# Antibody Fv variants against a plasmid maintenance system killer protein

The target was a plasmid maintenance system killer protein from Pseudomonadota, or possibly one domain of it. The binding site centred on a loop and its flanking helices, a surface rich in lysine and arginine. All structures and binding outcomes described here were predicted by computation, and none came from an experiment.

Target sequence: MIISFRHAGLQAFFETGSKARIRPDHAARLRRILGVLDGASSIEQVRIPGYDLHKLGGNLAEFWSVKVNGNWRVIFRFDAGEVELVDYLDYH

Starting Fv: VH: QVQLVQSGAEVKKPGASVKVSCKGSGYTFTDKDMHWVRQAPGQRLEWIGEIFPMKNHARYNQKFKGRVTLTVDISASTAYMELSSLRSEDTAVYYCARDGEPANTIYIWGQGTLVTVSS VL: DVVMTQSPLSLPVTPGEPASISCRSSQSLVNSYGNTGLNWYLQKPGQSPQLLIYGASKRASGVPDRFSGSGSGTDFTLKISRVEAEDVGVYYCMQDYNDKYTFGQGTKVEIK

Modelled complex:
């Protein structure tokens, strides 16, 4: 279950459907990713073909990453069936 | 094939309410936002609001100032629009319409429901 | 609120000739990611609207390549390179920049 966001625009999209602060061409993919995250009870349920799920390092060592499109990612912390600090950003 | 099928035409008196249904098929109902748009005779299209079925959350055009309520019944794959305190100016064809990919904008439209408000 | 203004409001056409429809917004439709929230719809007589162009210039699935969209910021154009009889109807621009979906007045295209 998703319990918190770092990205306010993605939070608004998840909670209300507002696309104002996300890329519109990502909306369908983000819907699917957020649905999977909100329903996940283990990290292995997020290991879906095409998601490129992997754990991050450095300052984000507690975070996982999934692919949106191109270099864009959704990152999140996963602990005991809870998904927190969900963020949406362009990685290079 | 994706389809949106709306309930039949309605005739109402001023001050009454109307509830229009929109049944979606051919897709996962919770995957897409549902919009409502109306068109009065000879007028432009006017957006009423949208509902996100997964969270059951709606956003509204401020023009309707709380007269409109959007709901869903996920188990029936059906969206509803209820418009209250009807006025003659609310006489219009009411459309439901679903978002599409890759456009991620209003794409698949229902057939429309004529609502006539007359004394 | 974003105001969408179309011109002309009536456009009589001869089949085989080009046609051009203008749409202007009261503010820029380009979001912080560089996406343009401008779309074009055709409503044929007796039918529901259908999407033609999204993102100012991208054709929707199944839309013939004689339809093209262009423009940026506040000024947009839909062009039909060679009008066919099936192209008659009312054309609407619509903005979805800020989740407040606003349509233009419409341009009625008819055979003269």
């Amino acid at each position: 279950m998703i319990i918190s966001f770092r990205h306010a625009g993605l939070q608004a999209f998840f909670e209300t459907g507002s696309k104002a602060r996300i890329r519109p061409d990502h909306a369908a993919r983000l819907r699917r990713i957020l649905g999977v995250l909100d329903g996940a009870s283990s990290i292995e349920q997020v290991r879906i073909p095409g998601y490129d799920l992997h754990k991050l390092g450095g300052n984000l060592a507690e975070f996982w990453s999934v692919k949106v499109n191109g270099n864009w990612r959704v990152i999140f912390r996963f602990d005991a069936g809870e998904v927190e600090l969900v963020d949406y950003l362009d990685y290079h | 094939q994706v389809q949106l099928v709306q309930s039949g035409a309605e005739v109402k008196k001023p001050g009454a309410s109307v509830k229009v249904s929109c049944k979606g098929s051919g897709y996962t109902f919770t995957d897409k936002d549902m919009h409502w748009v109306r068109q009065a005779p000879g007028q432009r299209l006017e957006w009423i609001g949208e509902i996100f079925p997964m969270k059951n959350h709606a956003r509204y055009n401020q023009k309707f100032k709380g007269r409109v309520t959007l709901t869903v019944d996920i188990s029936a794959s059906t969206a509803y629009m209820e418009l209250s305190s009807l006025r003659s100016e609310d006489t219009a064809v009411y459309y439901c319409a679903r978002d599409g990919e890759p456009a991620n904008t209003i794409y698949i439209w229902g057939q429309g429901t004529l609502v006539t408000v007359s004394s | 609120d974003v105001v969408m203004t179309q011109s002309p409001l009536s456009l009589p056409v001869t089949p085989g000739e080009p046609a051009s429809i203008s749409c202007r917004s009261s503010q820029s439709l380009v979001n912080s990611y560089g996406n343009t929230g401008l779309n074009w719809y055709l409503q044929k007589p007796g039918q529901s609207p259908q999407l033609l162009i999204y993102g100012a210039s991208k054709r929707a699935s199944g839309v013939p390549d004689r339809f093209s969209g262009s423009g940026s910021g506040t000024d947009f154009t839909l062009k039909i390179s060679r009008v066919e009889a099936e192209d008659v109807g009312v054309y609407y621009c619509m903005q979805d920049y800020n989740d407040k979906y606003t349509f233009g007045q419409g341009t009625k295209v008819e055979i003269k």

Binder residues are marked VH or VL, and unmarked residues belong to the target. Numbering is sequential along each chain and follows no antibody scheme. Each variant was built on the best design so far, the incumbent, and compared with it.

## Variant 1: VH F to N at position 52 and H to Y at position 57

With VH N52 and VH Y57, the predicted interaction with the target suffered. In the incumbent's CDR-H2, VH F52 lay against F14 and R31, and VH H57 against E15 and T16. The variant could not be placed reliably, so its contacts were unknown. Losing the phenyl ring may have cost packing, but the two replacements were not separated.

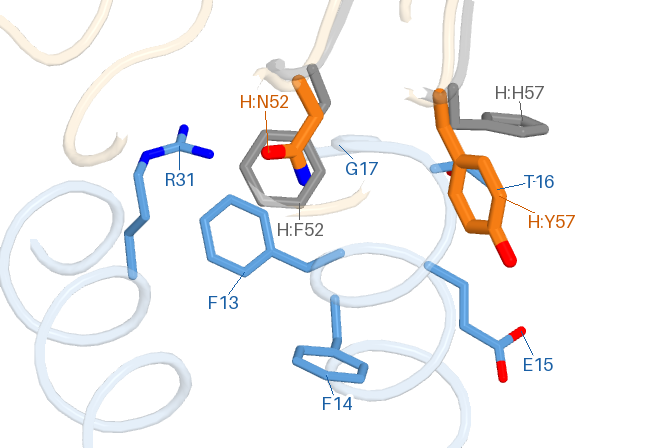
VH F to N at position 52 and H to Y at position 57, with old side chains gray, new ones orange, and target residues including F14, E15, T16 and R31 blue. Dashes in these pictures mark polar contacts in a single prediction; some don't hold up in repeat predictions, and the text doesn't count them.

## Variant 2: VH D to Q at position 31 and H to D at position 57

For VH Q31 with VH D57, the prediction was that binding went down. VH D31 in CDR-H1 had only grazed R31, while VH H57 had rested on E15 and T16. No dependable pose emerged. A carboxylate beside E15 could have been repelled, although the CDR-H1 replacement may also have contributed.

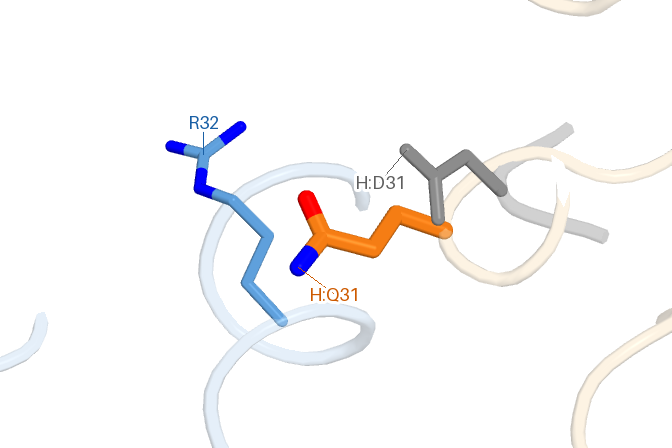
VH D to Q at position 31, shown with target R32.

## Variant 3: VH H to K at position 57

Applied to the incumbent, VH K57 was predicted to be binding-neutral. Lysine kept the histidine's contact with T16 but not with E15, and VH D31 gained a salt bridge to R32. The imidazole ring therefore seemed dispensable. The starting design remained the incumbent.

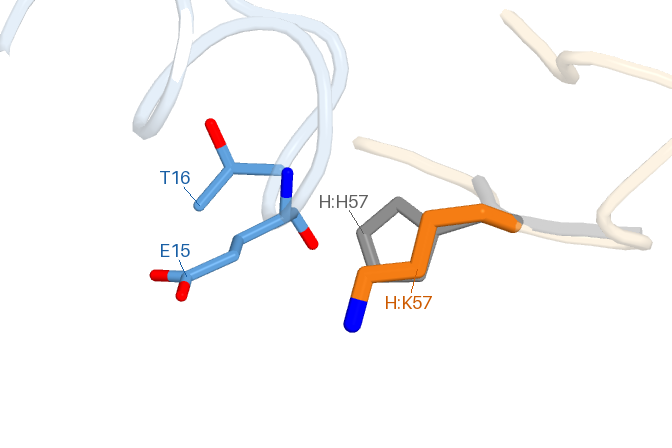
VH H to K at position 57 beside target E15 and T16, with the old binder laid onto the new pose.

## Variant 4: VH N to S at position 104

In terms of predicted binding, VH S104 was an improvement over the incumbent. The CDR-H3 asparagine had hydrogen-bonded to K19 through its own backbone, bonded to the backbone of P24, and touched P24 and A27. Serine hydrogen-bonded to K19 and stayed against P24. Elsewhere, VL Y33 gained packing with R21 and VH F52 lost contact with F14.

The compact hydroxyl side chain may have fitted between K19 and P24 more easily than the amide. This variant became the incumbent.

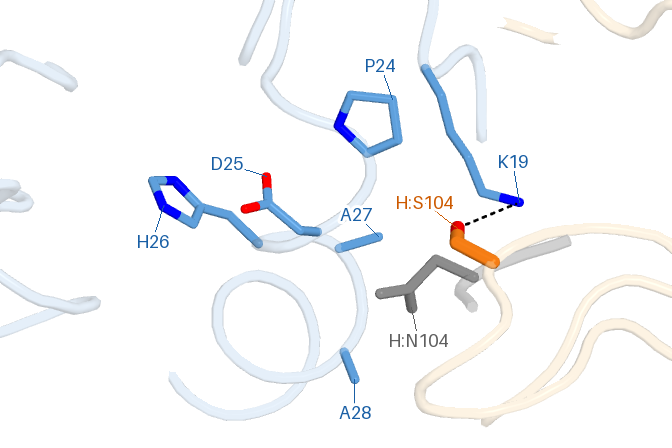
VH N to S at position 104, shown with target K19, P24, A27 and A28.

## Variant 5: VL Y to D at position 33

For the VL D33 variant, modelled binding deteriorated sharply. VL Y33 in CDR-L1 had hydrogen-bonded to the backbone of R21 and nestled against R21, I22, R23 and W72. The variant had no trustworthy pose. Although aspartate complements arginine in charge, it was probably too small to replace the ring's broad contact surface.

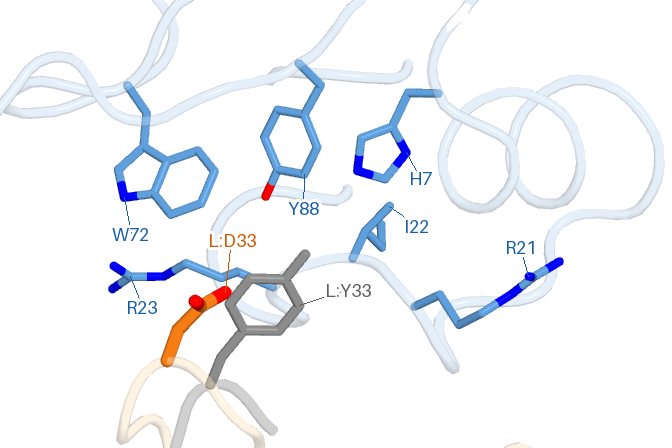
VL Y to D at position 33, shown with target R21, I22, R23 and W72.

## Variant 6: VL D to Y at position 99

According to the prediction, VL Y99 made the binder much worse at holding the target. VL D99 in CDR-L3 had sat against S18, hydrogen-bonding to it and to the backbone of K19. The new arrangement was uncertain. A short carboxylate accepts hydrogen bonds well from hydroxyls and backbone amides, a geometry that bulky tyrosine probably could not reproduce.

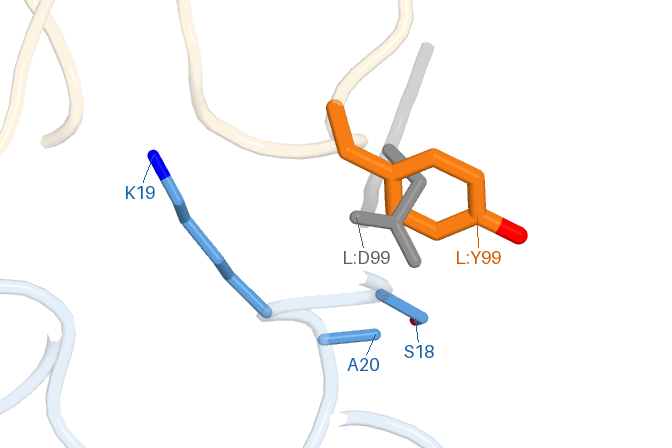
VL D to Y at position 99, shown with target S18, K19 and A20.

## Variant 7: VL Y to R at position 33 and N to D at position 98

The computed interaction suffered badly with VL R33 and VL D98, and no reliable complex was obtained. The tyrosine's contacts from R21 to R23 and with W72 were at stake again, whereas VL N98 in CDR-L3 had merely brushed A20. Swapping the ring for a positive charge beside target arginines was the likelier cause, though this pair could not establish that.

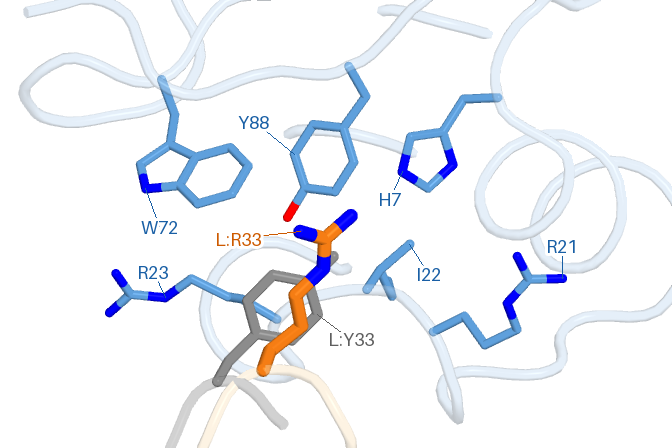
VL Y to R at position 33, shown with target R21, I22, R23 and W72.

## Variant 8: VH S to L at position 104 and VL Y to K at position 97

For VH L104 with VL K97, predicted binding went up. Where serine had bonded to K19 and touched P24, leucine bonded to K19 through its backbone and packed against K19, A27 and A28. VL position 97 in CDR-L3 made no consistent target contact with either side chain. The backbone of VH D31 gained a hydrogen bond to R31 and VH R59 met S18, while VH K55 lost its salt bridge to D38.

Leucine plausibly suited the alanines and the aliphatic stem of K19, but an indirect effect of VL K97 could not be excluded. Both replacements passed into the new incumbent.

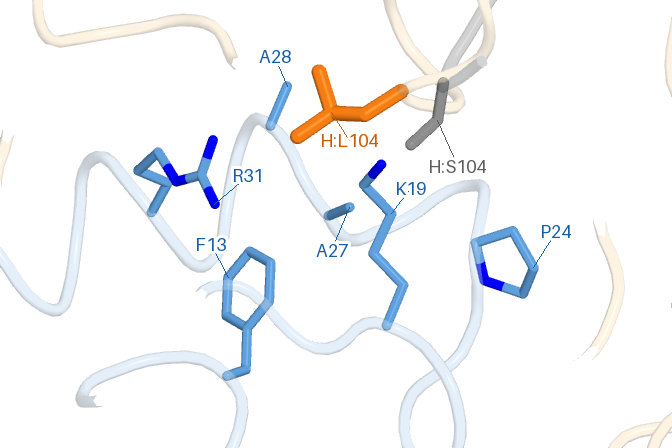
VH S to L at position 104, shown with target K19, P24, A27 and A28.

## Variant 9: VH D to E at position 31 and VL N to V at position 98

Applied to the incumbent, VH E31 and VL V98 disfavored binding in the model. The backbone hydrogen bond from VH position 31 to R31 dwindled to a marginal contact, and valine lost the asparagine's light touch on A20. VH D33 lost a salt bridge to K19, and VH F52 came away from T16 and G17.

New contacts joined VH A103 to K19, VH L104 to R31 and VL N31 to I22. These apparently did not compensate, and neither replacement could be singled out.

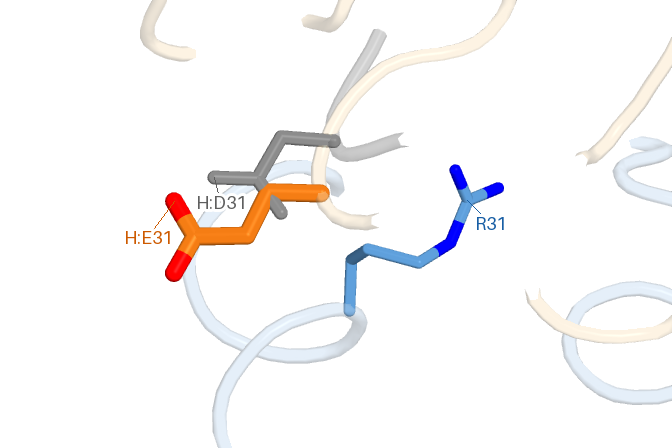
VH D to E at position 31, shown with target R31.

## Variant 10: VH L to S at position 104 and VL G to H at position 37

In computed binding, VH S104 with VL H37 was a step forward from the incumbent. Serine gave up leucine's packing on K19, A27 and A28, but hydrogen-bonded to K19 and the backbone of P24 and lay against that proline. In CDR-L1, histidine also reached P24, where glycine had made no lasting target contact. VH D33 lost its salt bridge to K19.

Aromatic rings often pack well on proline, so histidine and serine may have enclosed P24 together, though their shares were not separated. This variant became the incumbent, retaining VL K97.

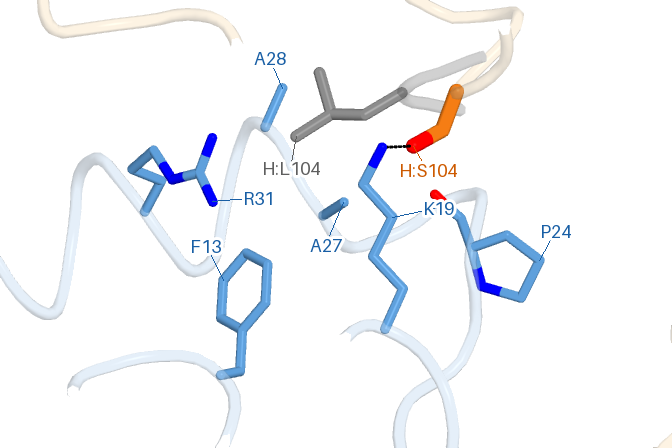
VH L to S at position 104, shown with target K19, P24, A27 and A28.

## Variant 11: VH F to N at position 52 and H to Y at position 57

With VH N52 and VH Y57 on this newer incumbent, binding was expected to deteriorate greatly. VH F52 had now been covering T16, G17 and R31, with VH H57 on T16. As in variant 1, the pose was unresolved. Lost phenyl packing, crowding by tyrosine, or both could have been responsible.

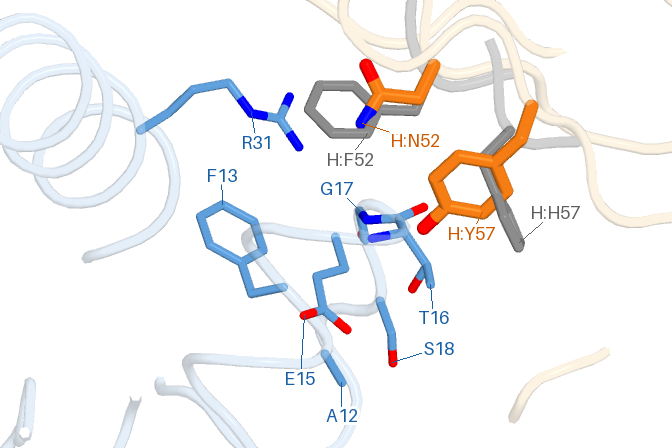
VH F to N at position 52 and H to Y at position 57 near target T16, G17 and R31, with the variant laid onto the earlier design's pose.

## Variant 12: VL N to Y at position 31 and D to I at position 99

According to the prediction, VL Y31 and VL I99 left the binder far less able to hold the target. In CDR-L1, tyrosine packed against A20, replacing the asparagine's faint contacts with I22 and P24. Isoleucine lost the aspartate's hydrogen bonds to S18 and K19 and found no stable partner.

Contacts of VH D31 with R31, VH F52 with T16 and VH K55 with E15 also disappeared, while VH M54 reached G35 and the VH S104 backbone bonded to K19. Taken with variant 6, this suggested that the missing carboxylate mattered, without isolating it here.

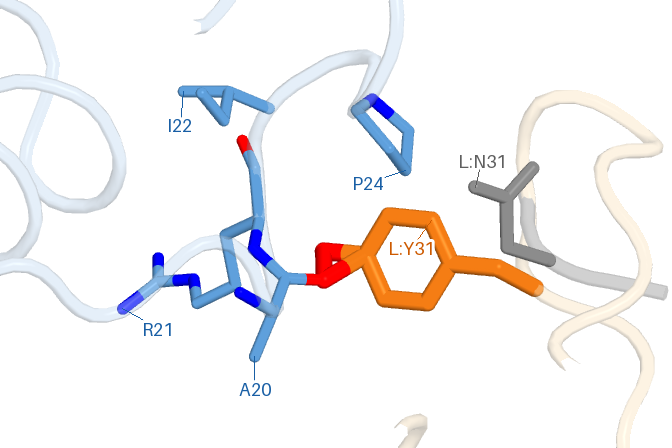
VL N to Y at position 31, shown with target A20, R21, I22 and P24.

## Variant 13: VH R to Y at position 59 and E to Q at position 101

The modelled interaction suffered heavily with VH Y59 and VH Q101. In CDR-H2, arginine had bonded to the T16 backbone and leaned on S18. Tyrosine instead bonded to the F14 backbone and lay along E15, T16 and G17. In CDR-H3, glutamine only skimmed A28, where glutamate had packed, and the salt bridge to R32 was gone.

Hydrogen bonds from VH D31 to R31 and VH S104 to K19 were lost too. Removing the charge opposite R32 was a plausible cost, but either replacement could have contributed.

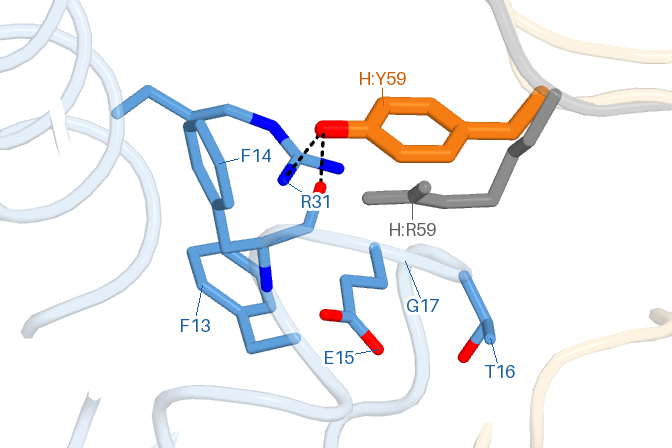
VH R to Y at position 59 near target F14, E15, T16 and G17, with the old binder laid onto the new pose.

## Variant 14: VL N to D at position 98

For VL D98 alone, predicted binding was essentially flat, and the incumbent stayed. Aspartate grazed A20 as asparagine had, and VH R59 gained a hydrogen bond to the G17 backbone. This tolerance, although seen on a later incumbent, pointed to VL R33 as the main liability in variant 7.

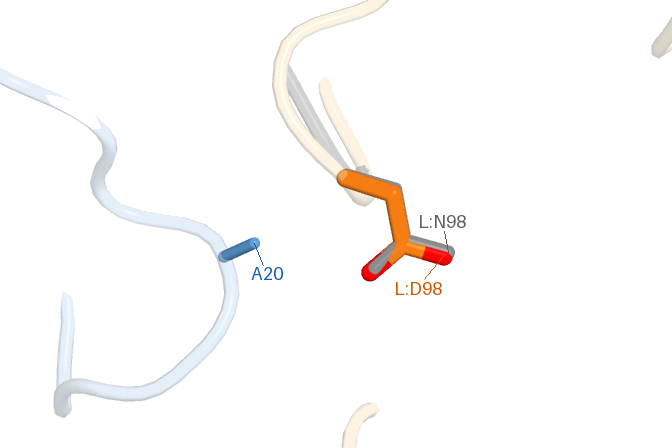
VL N to D at position 98, shown with target A20.

## Variant 15: VH F to P at position 52

Applied to the incumbent, VH P52 strongly disfavored predicted binding. Phenylalanine had spanned T16, G17 and R31, whereas proline scarcely reached T16 and G17. VH S104 lost its hydrogen bond to K19, while VH R59 gained one to the G17 backbone. Proline probably left a packing gap and may also have strained CDR-H2.

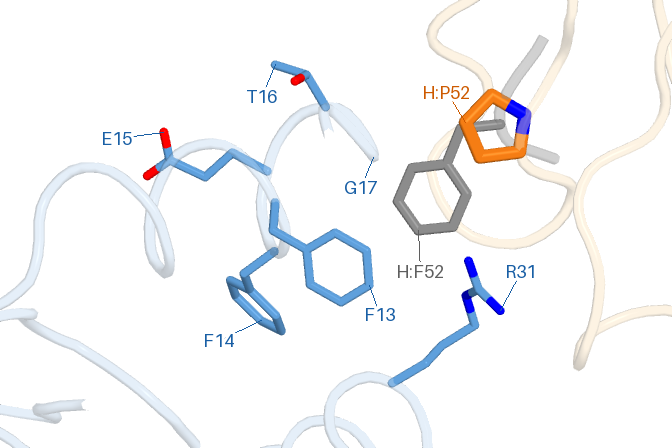
VH F to P at position 52, shown with target T16, G17 and R31.

## The final design

Variant 10 was the best overall, with far better predicted binding than the start and a confidently modelled interface. It carried VH N to S at position 104, VL G to H at position 37 and VL Y to K at position 97.

Final Fv: VH: QVQLVQSGAEVKKPGASVKVSCKGSGYTFTDKDMHWVRQAPGQRLEWIGEIFPMKNHARYNQKFKGRVTLTVDISASTAYMELSSLRSEDTAVYYCARDGEPASTIYIWGQGTLVTVSS VL: DVVMTQSPLSLPVTPGEPASISCRSSQSLVNSYGNTHLNWYLQKPGQSPQLLIYGASKRASGVPDRFSGSGSGTDFTLKISRVEAEDVGVYYCMQDKNDKYTFGQGTKVEIK

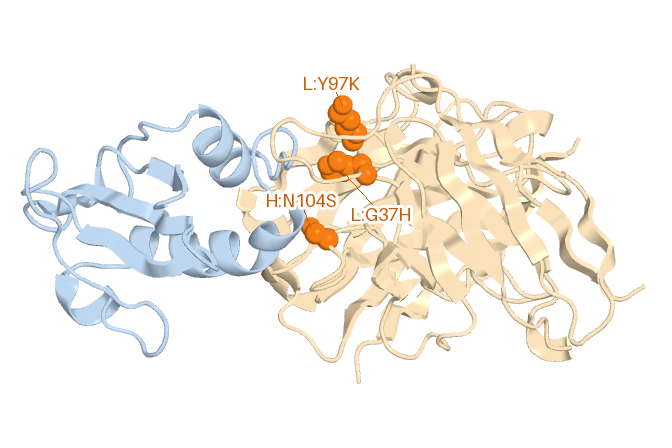
The whole final complex, with the target pale blue, the binder pale orange, and side chains that differ from the start as orange spheres.

## What the target wanted from a binder

The predictions favored aromatic packing from VL Y33, against R21 to R23 and W72, and from VH F52, across T16, G17 and R31. They also favored a short hydrogen-bond acceptor, VL D99, at S18 and the K19 backbone. Acidic side chains met the basic surface, with VH D33 paired to R31, VH D99 to K19 and VH E101 to R32, although none was tested alone. Around P24, the best combination was a small polar VH S104 with the ring of VL H37, while leucine at VH position 104 also did well alongside VL K97.

Lysine at VH position 57 and aspartate at VL position 98 were tolerated. The predictions argued against charged residues at VL position 33, bulky or hydrophobic residues at VL position 99, removing the aromatic ring at VH position 52, and giving up VH R59 and VH E101 together.